The binder covers one face of a helix in the target, a DUF7079 domain-containing protein from Pseudomonadota. Aromatic and small nonpolar side chains are interspersed with arginines along this surface, and the second helix of the 65-residue minibinder lies against it.

Target sequence: MSDQPSDKALCEALSELFVDRPVNYQAIANVAKYFSVHHVERALFEWVAPVCYSNALAPIPSIWTGFEPDQLWRDIVAHRQARAGAGLFRRVRWHAQQRFLHYYFAKEWRELSQYLSSGNPPHF

Starting binder sequence: QPLKLFRDPEPREALEEAERLGEEVVERYGSGPGDPEANKDLYFAVVFVVLAEFLAWRRARDEAQ

Backbone model:
């Protein structure tokens, strides 16, 4: 209820998957655990990955320390608005992009999902 | 070979080949300079189709091992 993180906070946490440094899945899960797995998957693949994936593909990624949260959220909102008005080529592009993102980041999604389904954090 | 992407390339090589194909498709079948947004959407549609199919092929290959 009032303790649940916002979608903005969820997207900020998920964006860490695309930063050029080792991924702390437990830290992401600490935020994502307040949402259903379906909601987390949708946020990851439909909102965050389309905005952030290019940093993970770049030979020299420009984002090393994290995405700036307010700009990230504005970019996500703009992306979602652009999808709402889509013509034919844009719809095909987005279907193809979604298929690509699900295959390309499947390992990262499986890792995160394991933290979400266990109910307990890994031991340290 | 016309598409290295389908023989076991790294994802970066696959992206480069997909981009070359996307450029060719837009040049041959695009809307010309009059509709740059349609050309951009066609370009990325091609790139993502090629990349998605490459990754699907690799996953199926790896799961068969």
């Amino acid at each position: 209820m009032s303790d649940q993180p916002s979608d903005k906070a969820l997207c900020e946490a998920l964006s860490e998957l695309f930063v050029d440094r080792p991924v702390n899945y437990q830290a992401i899960a600490n935020v994502a655990k307040y949402f259903s797995v379906h909601h987390v998957e949708r946020a990851l693949f439909e909102w965050v990955a389309p905005v952030c994936y290019s940093n993970a593909l770049a030979p020299i990624p420009s984002i090393w320390t994290g995405f700036e949260p307010d700009q990230l959220w504005r970019d996500i909102v703009a992306h979602r608005q652009a999808r709402a008005g889509a013509g034919l080529f844009r719809r095909v592009r987005w279907h193809a992009q979604q298929r690509f993102l699900h295959y390309y980041f499947a390992k990262e999604w499986r890792e995160l999902s394991q933290y979400l389904s266990s109910g307990n954090p890994p031991h340290f | 070979q016309p598409l290295k992407l389908f023989r076991d390339p790294e994802p970066r090589e696959a992206l480069e080949e997909a981009e070359r194909l996307g450029e060719e498709v837009v040049e041959r079948y695009g809307s010309g300079p009059g509709d740059p947004e349609a050309n951009k959407d066609l370009y990325f549609a091609v790139v993502f189709v090629v990349l998605a199919e490459f990754l699907a092929w690799r996953r199926a290959r790896d799961e068969a091992q």

All structures and binding effects described here are predicted by computation, and none has been measured in a laboratory. Each mutant is compared with the template, the best design up to that point.

## Mutant 1: position 56

Changing binder alanine 56 to leucine is predicted to impair binding severely. Ala56, on the second helix, rests against target Tyr103, whereas the mutant has no reliable bound model. A larger side chain may be hard to accommodate so close to that ring. The starting design remains the template.

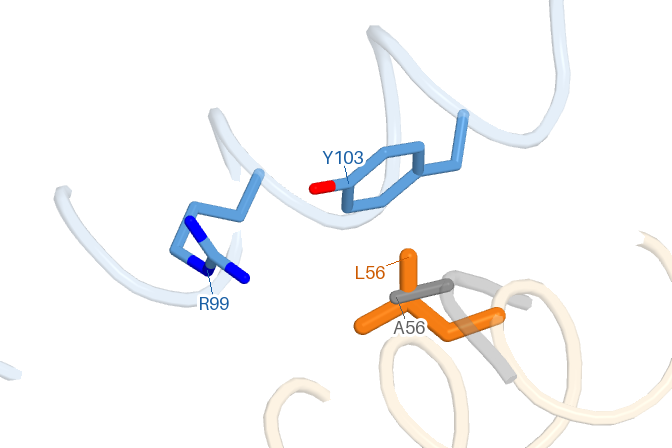
Alanine 56 to leucine beside target Arg99 and Tyr103, with the old side chain gray, the new one orange and target residues blue. Throughout, dashed lines are the polar contacts of just the one model drawn; some don't hold up in repeat predictions, and the text doesn't count them.

## Mutant 2: position 48

With binder phenylalanine 48 changed to tyrosine, the design ranks far lower. Phe48 sits midway along the binding helix, among target Tyr53, Ala96, Gln97 and Phe100. Tyrosine adds only a hydroxyl, yet the mutant cannot be placed with confidence, which suggests little tolerance for extra size or polarity. Phe48 stays.

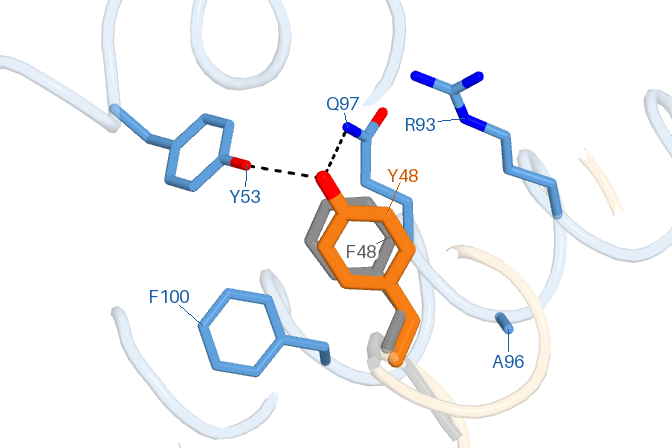
Phenylalanine 48 to tyrosine among target Tyr53, Arg93, Ala96, Gln97 and Phe100.

## Mutant 3: position 49

The substitution of binder valine 49 to methionine is predicted to improve binding. From the second helix, Val49 only grazes target Ala96, while methionine settles against it. The longer, flexible side chain probably fills space left above the small alanine. This mutant becomes the template.

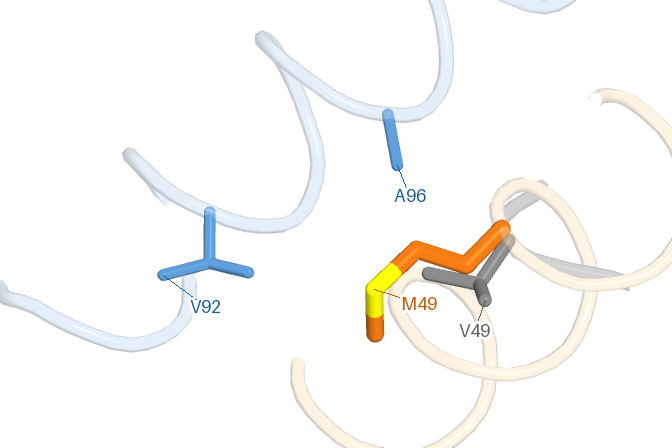
Valine 49 to methionine near target Val92 and Ala96.

## Mutant 4: position 48

For binder phenylalanine 48 to tryptophan, the predicted effect is strongly negative. No dependable pose shows how the double ring would meet target Tyr53, Ala96, Gln97 and Phe100. It may be too bulky for the space that phenylalanine occupies, so aromatic character alone seems insufficient. The template is unchanged.

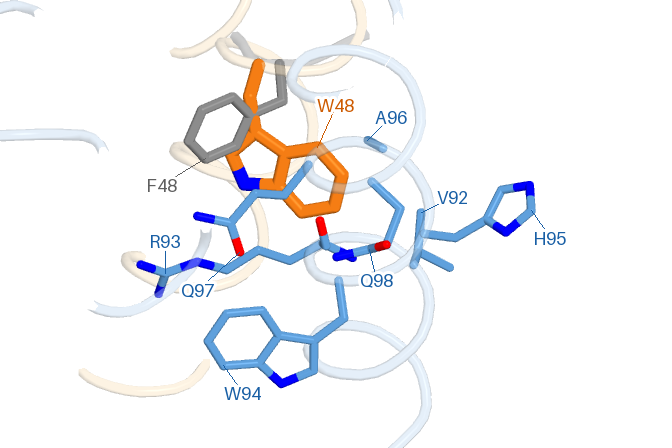
Phenylalanine 48 to tryptophan, laid onto the template's pose, with target residues Val92 through Gln98.

## Mutant 5: positions 37 and 59

Two binder substitutions, glutamate 37 to histidine and arginine 59 to lysine, together rank far lower. At opposite ends of the binding helix, Glu37 forms a salt bridge with target Arg90 and Arg59 leans on target Tyr103. Histidine gives up the negative charge, and lysine lacks the flat guanidinium group that suits an aromatic neighbor. Either loss could matter, but the bound arrangement is uncertain and the effects cannot be separated. Neither is kept.

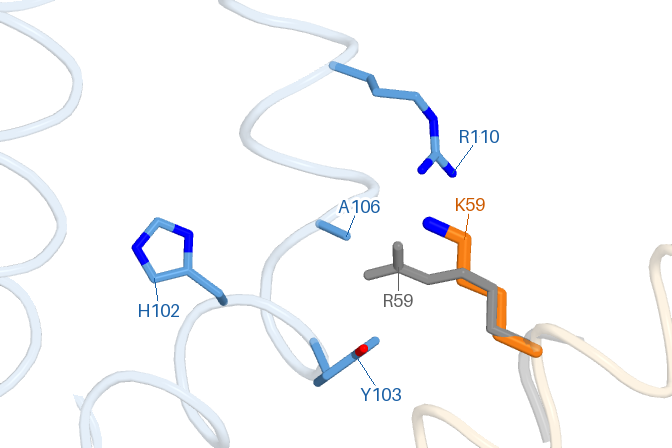
Arginine 59 to lysine, laid onto the template's pose, near target His102, Tyr103, Ala106 and Arg110.

## Mutant 6: position 48

A mutant taking binder phenylalanine 48 to arginine is predicted to bind much more weakly. The ring that met target Tyr53 and Phe100 is gone, and no convincing complex emerges. A positive charge is probably unwelcome in this largely nonpolar site, especially near target Arg93. The template keeps phenylalanine.

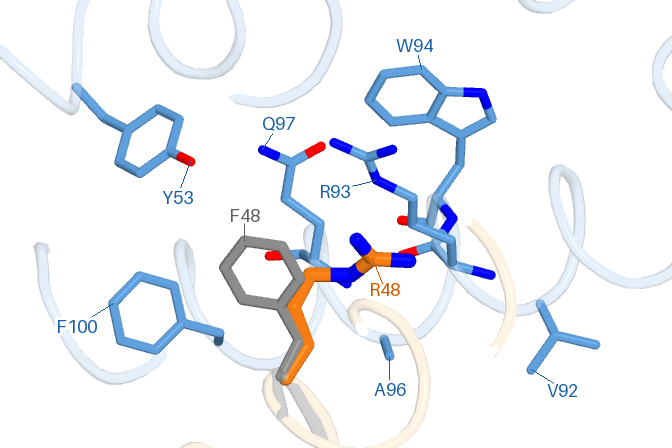
Phenylalanine 48 to arginine, superimposed on the template's pose, with target residues including Tyr53, Arg93, Gln97 and Phe100.

## Mutant 7: positions 2 and 48

Combining proline 2 to leucine with phenylalanine 48 to valine in the binder is predicted to impair binding greatly. In the template, Pro2 lies in a loop without lasting target contact, while Phe48 is surrounded by target side chains. Valine's short reach is therefore the likelier cause, although neither substitution is tested alone and the mutant's pose is unresolved. Both are dropped.

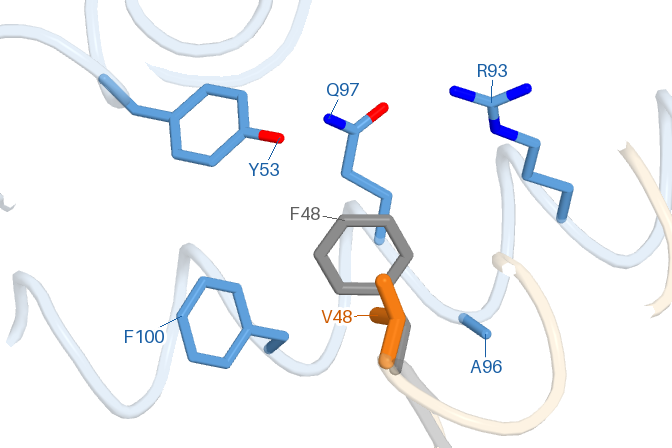
Phenylalanine 48 to valine, laid onto the template's pose, among target Tyr53, Arg93, Ala96, Gln97 and Phe100.

## Mutant 8: positions 40 and 44

Changing binder lysine 40 to arginine and phenylalanine 44 to isoleucine has a large negative predicted effect. Both original residues face target Arg93 from the second helix: Lys40 brushes it and Phe44 lies against it. Isoleucine cannot offer that arginine an aromatic face, and a bulkier cation at position 40 might disturb it. Without a trustworthy pose or single substitutions, the cause stays open, and the template stands.

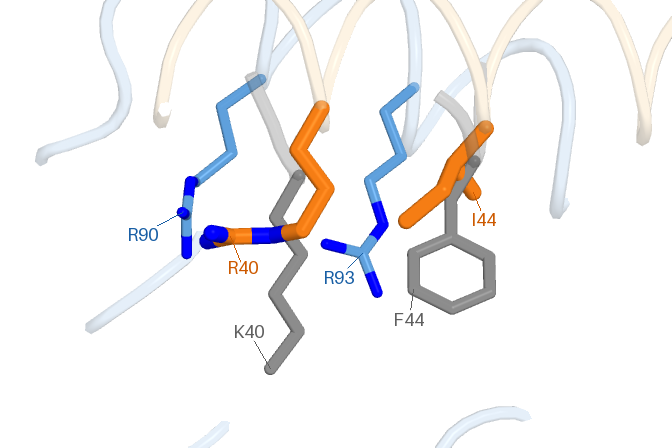
Lysine 40 to arginine and phenylalanine 44 to isoleucine beside target Arg90 and Arg93.

## Mutant 9: position 48

When binder phenylalanine 48 goes to glutamate, the mutant ranks far lower. It has no reliable pose to compare with the ring's contacts at target Tyr53, Ala96, Gln97 and Phe100. A carboxylate is costly to remove from water and probably replaces little of that nonpolar surface. The substitution is discarded.

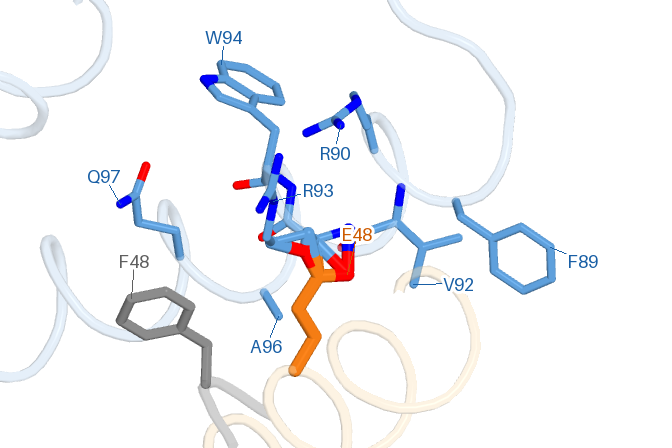
Phenylalanine 48 to glutamate, with target residues including Phe89, Arg90, Arg93, Ala96 and Gln97.

## Mutant 10: position 38

Taking binder alanine 38 to tyrosine is predicted to impair binding sharply. Ala38, early in the second helix, touches target Phe89. The mutant's placement is uncertain, but a large ring where a methyl group already makes contact could force the helices apart. Alanine is retained.

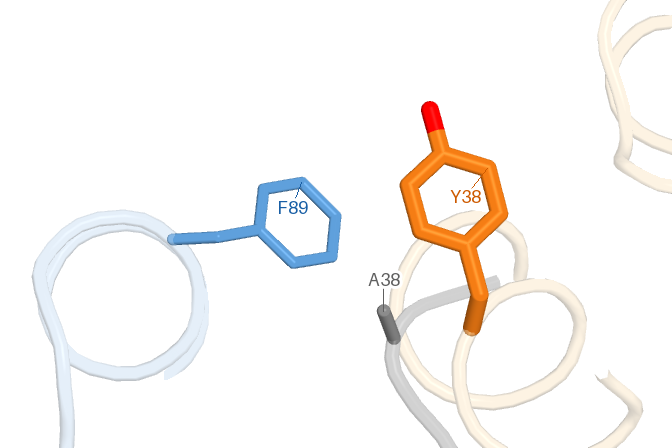
Alanine 38 to tyrosine next to target Phe89.

## Mutant 11: position 11

With proline 11 changed to phenylalanine, the binder is predicted to bind much more tightly. Pro11, in the first helix, has no persistent target contact, whereas the new ring meets target Phe100 and Tyr104. Elsewhere, binder Lys4 gains a salt bridge to target Glu108, and binder Phe6 comes against target Pro59.

The ring appears to extend the aromatic cluster and help draw the binder's N-terminal region onto the target. Removing proline may also alter the local backbone. This mutant, carrying Phe11 and Met49, becomes the template.

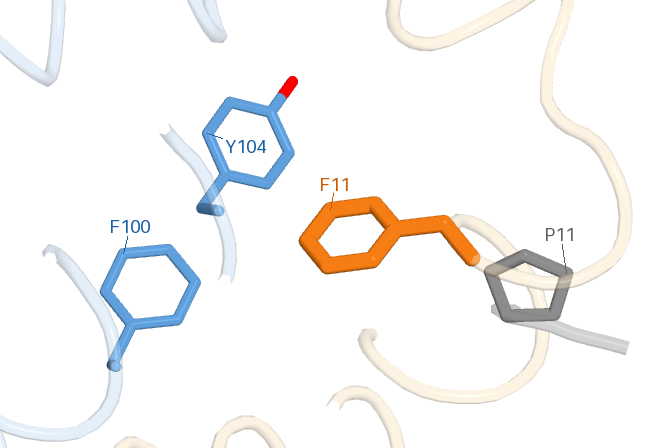
Proline 11 to phenylalanine with target Phe100 and Tyr104.

## Mutant 12: position 56

On this template, binder alanine 56 to leucine ranks lower. Leucine keeps alanine's contact with target Tyr103, and binder Ala52 now touches that ring too, so the contacts alone do not explain the drop. The penalty is milder than in mutant 1, perhaps because the broader interface can absorb some crowding. Ala56 stays.

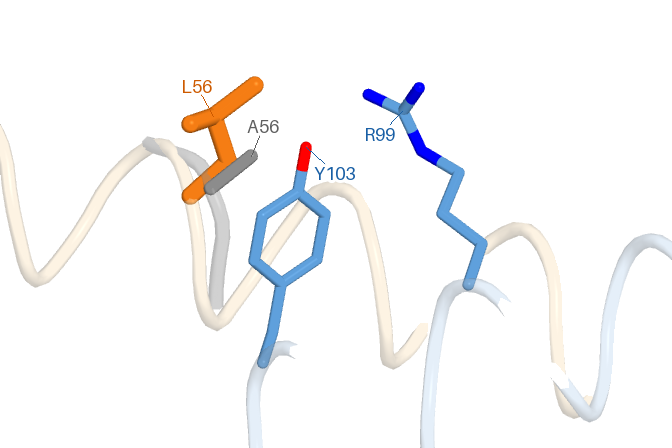
Alanine 56 to leucine near target Arg99 and Tyr103.

## Mutant 13: position 48

Binder phenylalanine 48 to tyrosine, now alongside Phe11 and Met49, has a negative predicted effect. Tyrosine still lies against target Ala96, Gln97 and Phe100 and also reaches Arg93. It trades nonpolar contact with target Tyr53 for a hydrogen bond and forms another to Gln97. These bonds may not repay the cost of taking the hydroxyl out of water. The template is unchanged.

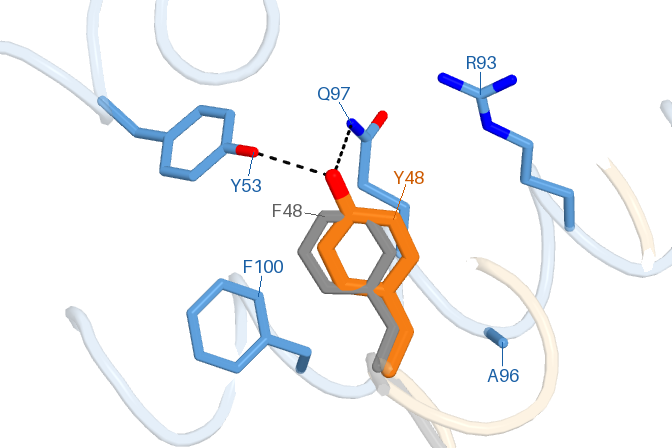
Phenylalanine 48 to tyrosine with target Tyr53, Arg93, Ala96, Gln97 and Phe100.

## Mutant 14: position 41

The substitution of binder aspartate 41 to leucine is predicted to impair binding heavily. Asp41, on the second helix, nestles against target Arg90 and Arg93 and forms salt bridges with both. Leucine cannot balance their charge, which plausibly explains why no credible bound model results. Aspartate is kept.

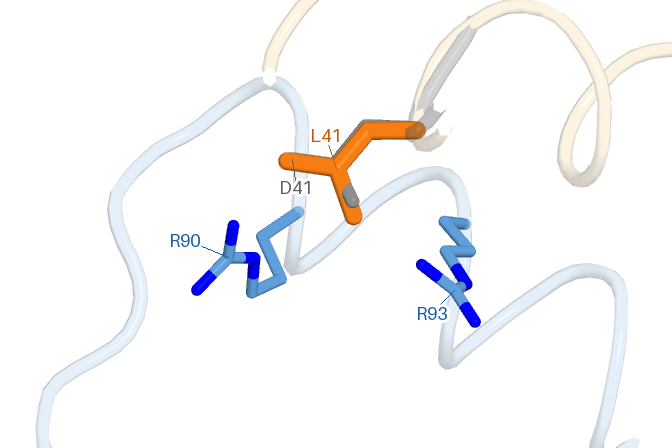
Aspartate 41 to leucine, superimposed on the template's pose, beside target Arg90 and Arg93.

## Mutant 15: positions 5 and 31

Together, the binder loop substitutions leucine 5 to phenylalanine and serine 31 to proline are predicted to improve binding. Leu5 only skims target Leu57, while Phe5 makes firm contact with it. Ser31 has no stable target partner, and Pro31 lightly brushes target Phe89. Binder Pro2 also gains contacts with target Arg21 and Pro22.

The ring may cover Leu57 more fully, and proline may stiffen its loop, but neither can be credited alone. Both enter the template.

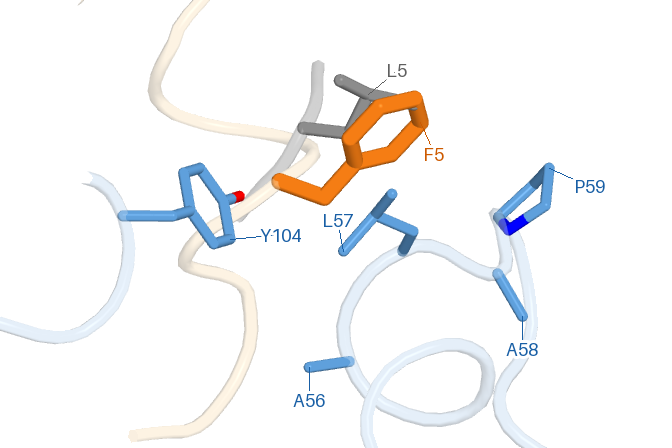
Leucine 5 to phenylalanine near target Ala56, Leu57, Ala58, Pro59 and Tyr104.

## Mutant 16: position 48

Changing phenylalanine 48 to tyrosine in the updated template gives a binder predicted to bind more weakly. Tyrosine preserves the contacts with target Tyr53, Ala96, Gln97 and Phe100, adds one with Arg93 and hydrogen-bonds to Tyr53. No lost contact accounts for the result, though a cost of burying the hydroxyl would fit all three tyrosine mutants. Phe48 remains.

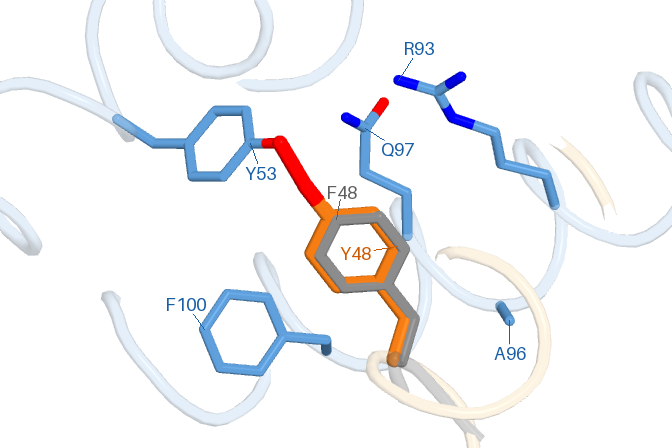
Phenylalanine 48 to tyrosine beside target Tyr53, Arg93, Ala96, Gln97 and Phe100.

## The resulting design and the target's preferences

The best design overall is mutant 15, which ranks far higher than the start and has a confidently modelled interface. It carries leucine 5 to phenylalanine, proline 11 to phenylalanine, serine 31 to proline and valine 49 to methionine.

Final binder sequence: QPLKFFRDPEFREALEEAERLGEEVVERYGPGPGDPEANKDLYFAVVFMVLAEFLAWRRARDEAQ

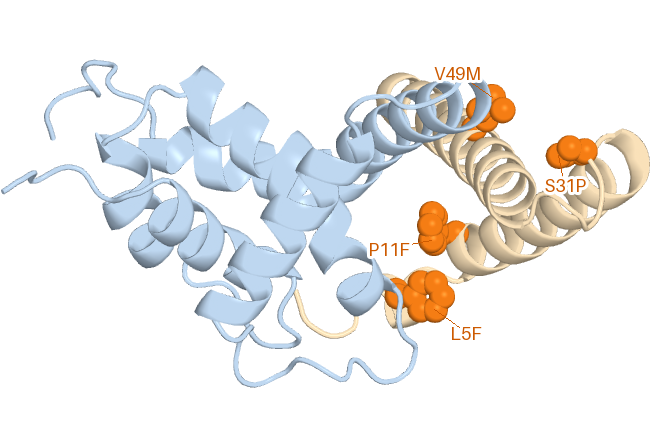
The final complex, with the target pale blue, the binder pale orange and the side chains that differ from the start as orange spheres.

The predictions favor a binder helix with a nonpolar center: Phe48 among target Tyr53, Ala96, Gln97 and Phe100, and the long side chain of Met49 reaching Ala96. Binder Leu51, Ala52 and Leu55, which are not varied here, also cover target Phe100. Acidic residues meet the target's arginines, with Asp41 bridging Arg90 and Arg93, Glu37 pairing with Arg90 and Glu53 with Arg99. Of these three, only Asp41 is tested alone. Paired substitutions give weaker support for keeping binder Glu37, Phe44 and Arg59.

Beyond that helix, the models favor an aromatic ring at binder position 11, against target Leu57, Phe100 and Tyr104. The binder's N-terminal loop widens the interface, with Lys4 paired to target Glu108 and the nonpolar Pro2, Phe5 and Phe6 on target loops. Phe5 and Pro31 are supported only as a pair.

The predictions argue against bulky replacements for binder Ala38 and Ala56, against losing the charge at position 41, and against larger, charged or hydroxyl-bearing replacements for Phe48, even when they add hydrogen bonds.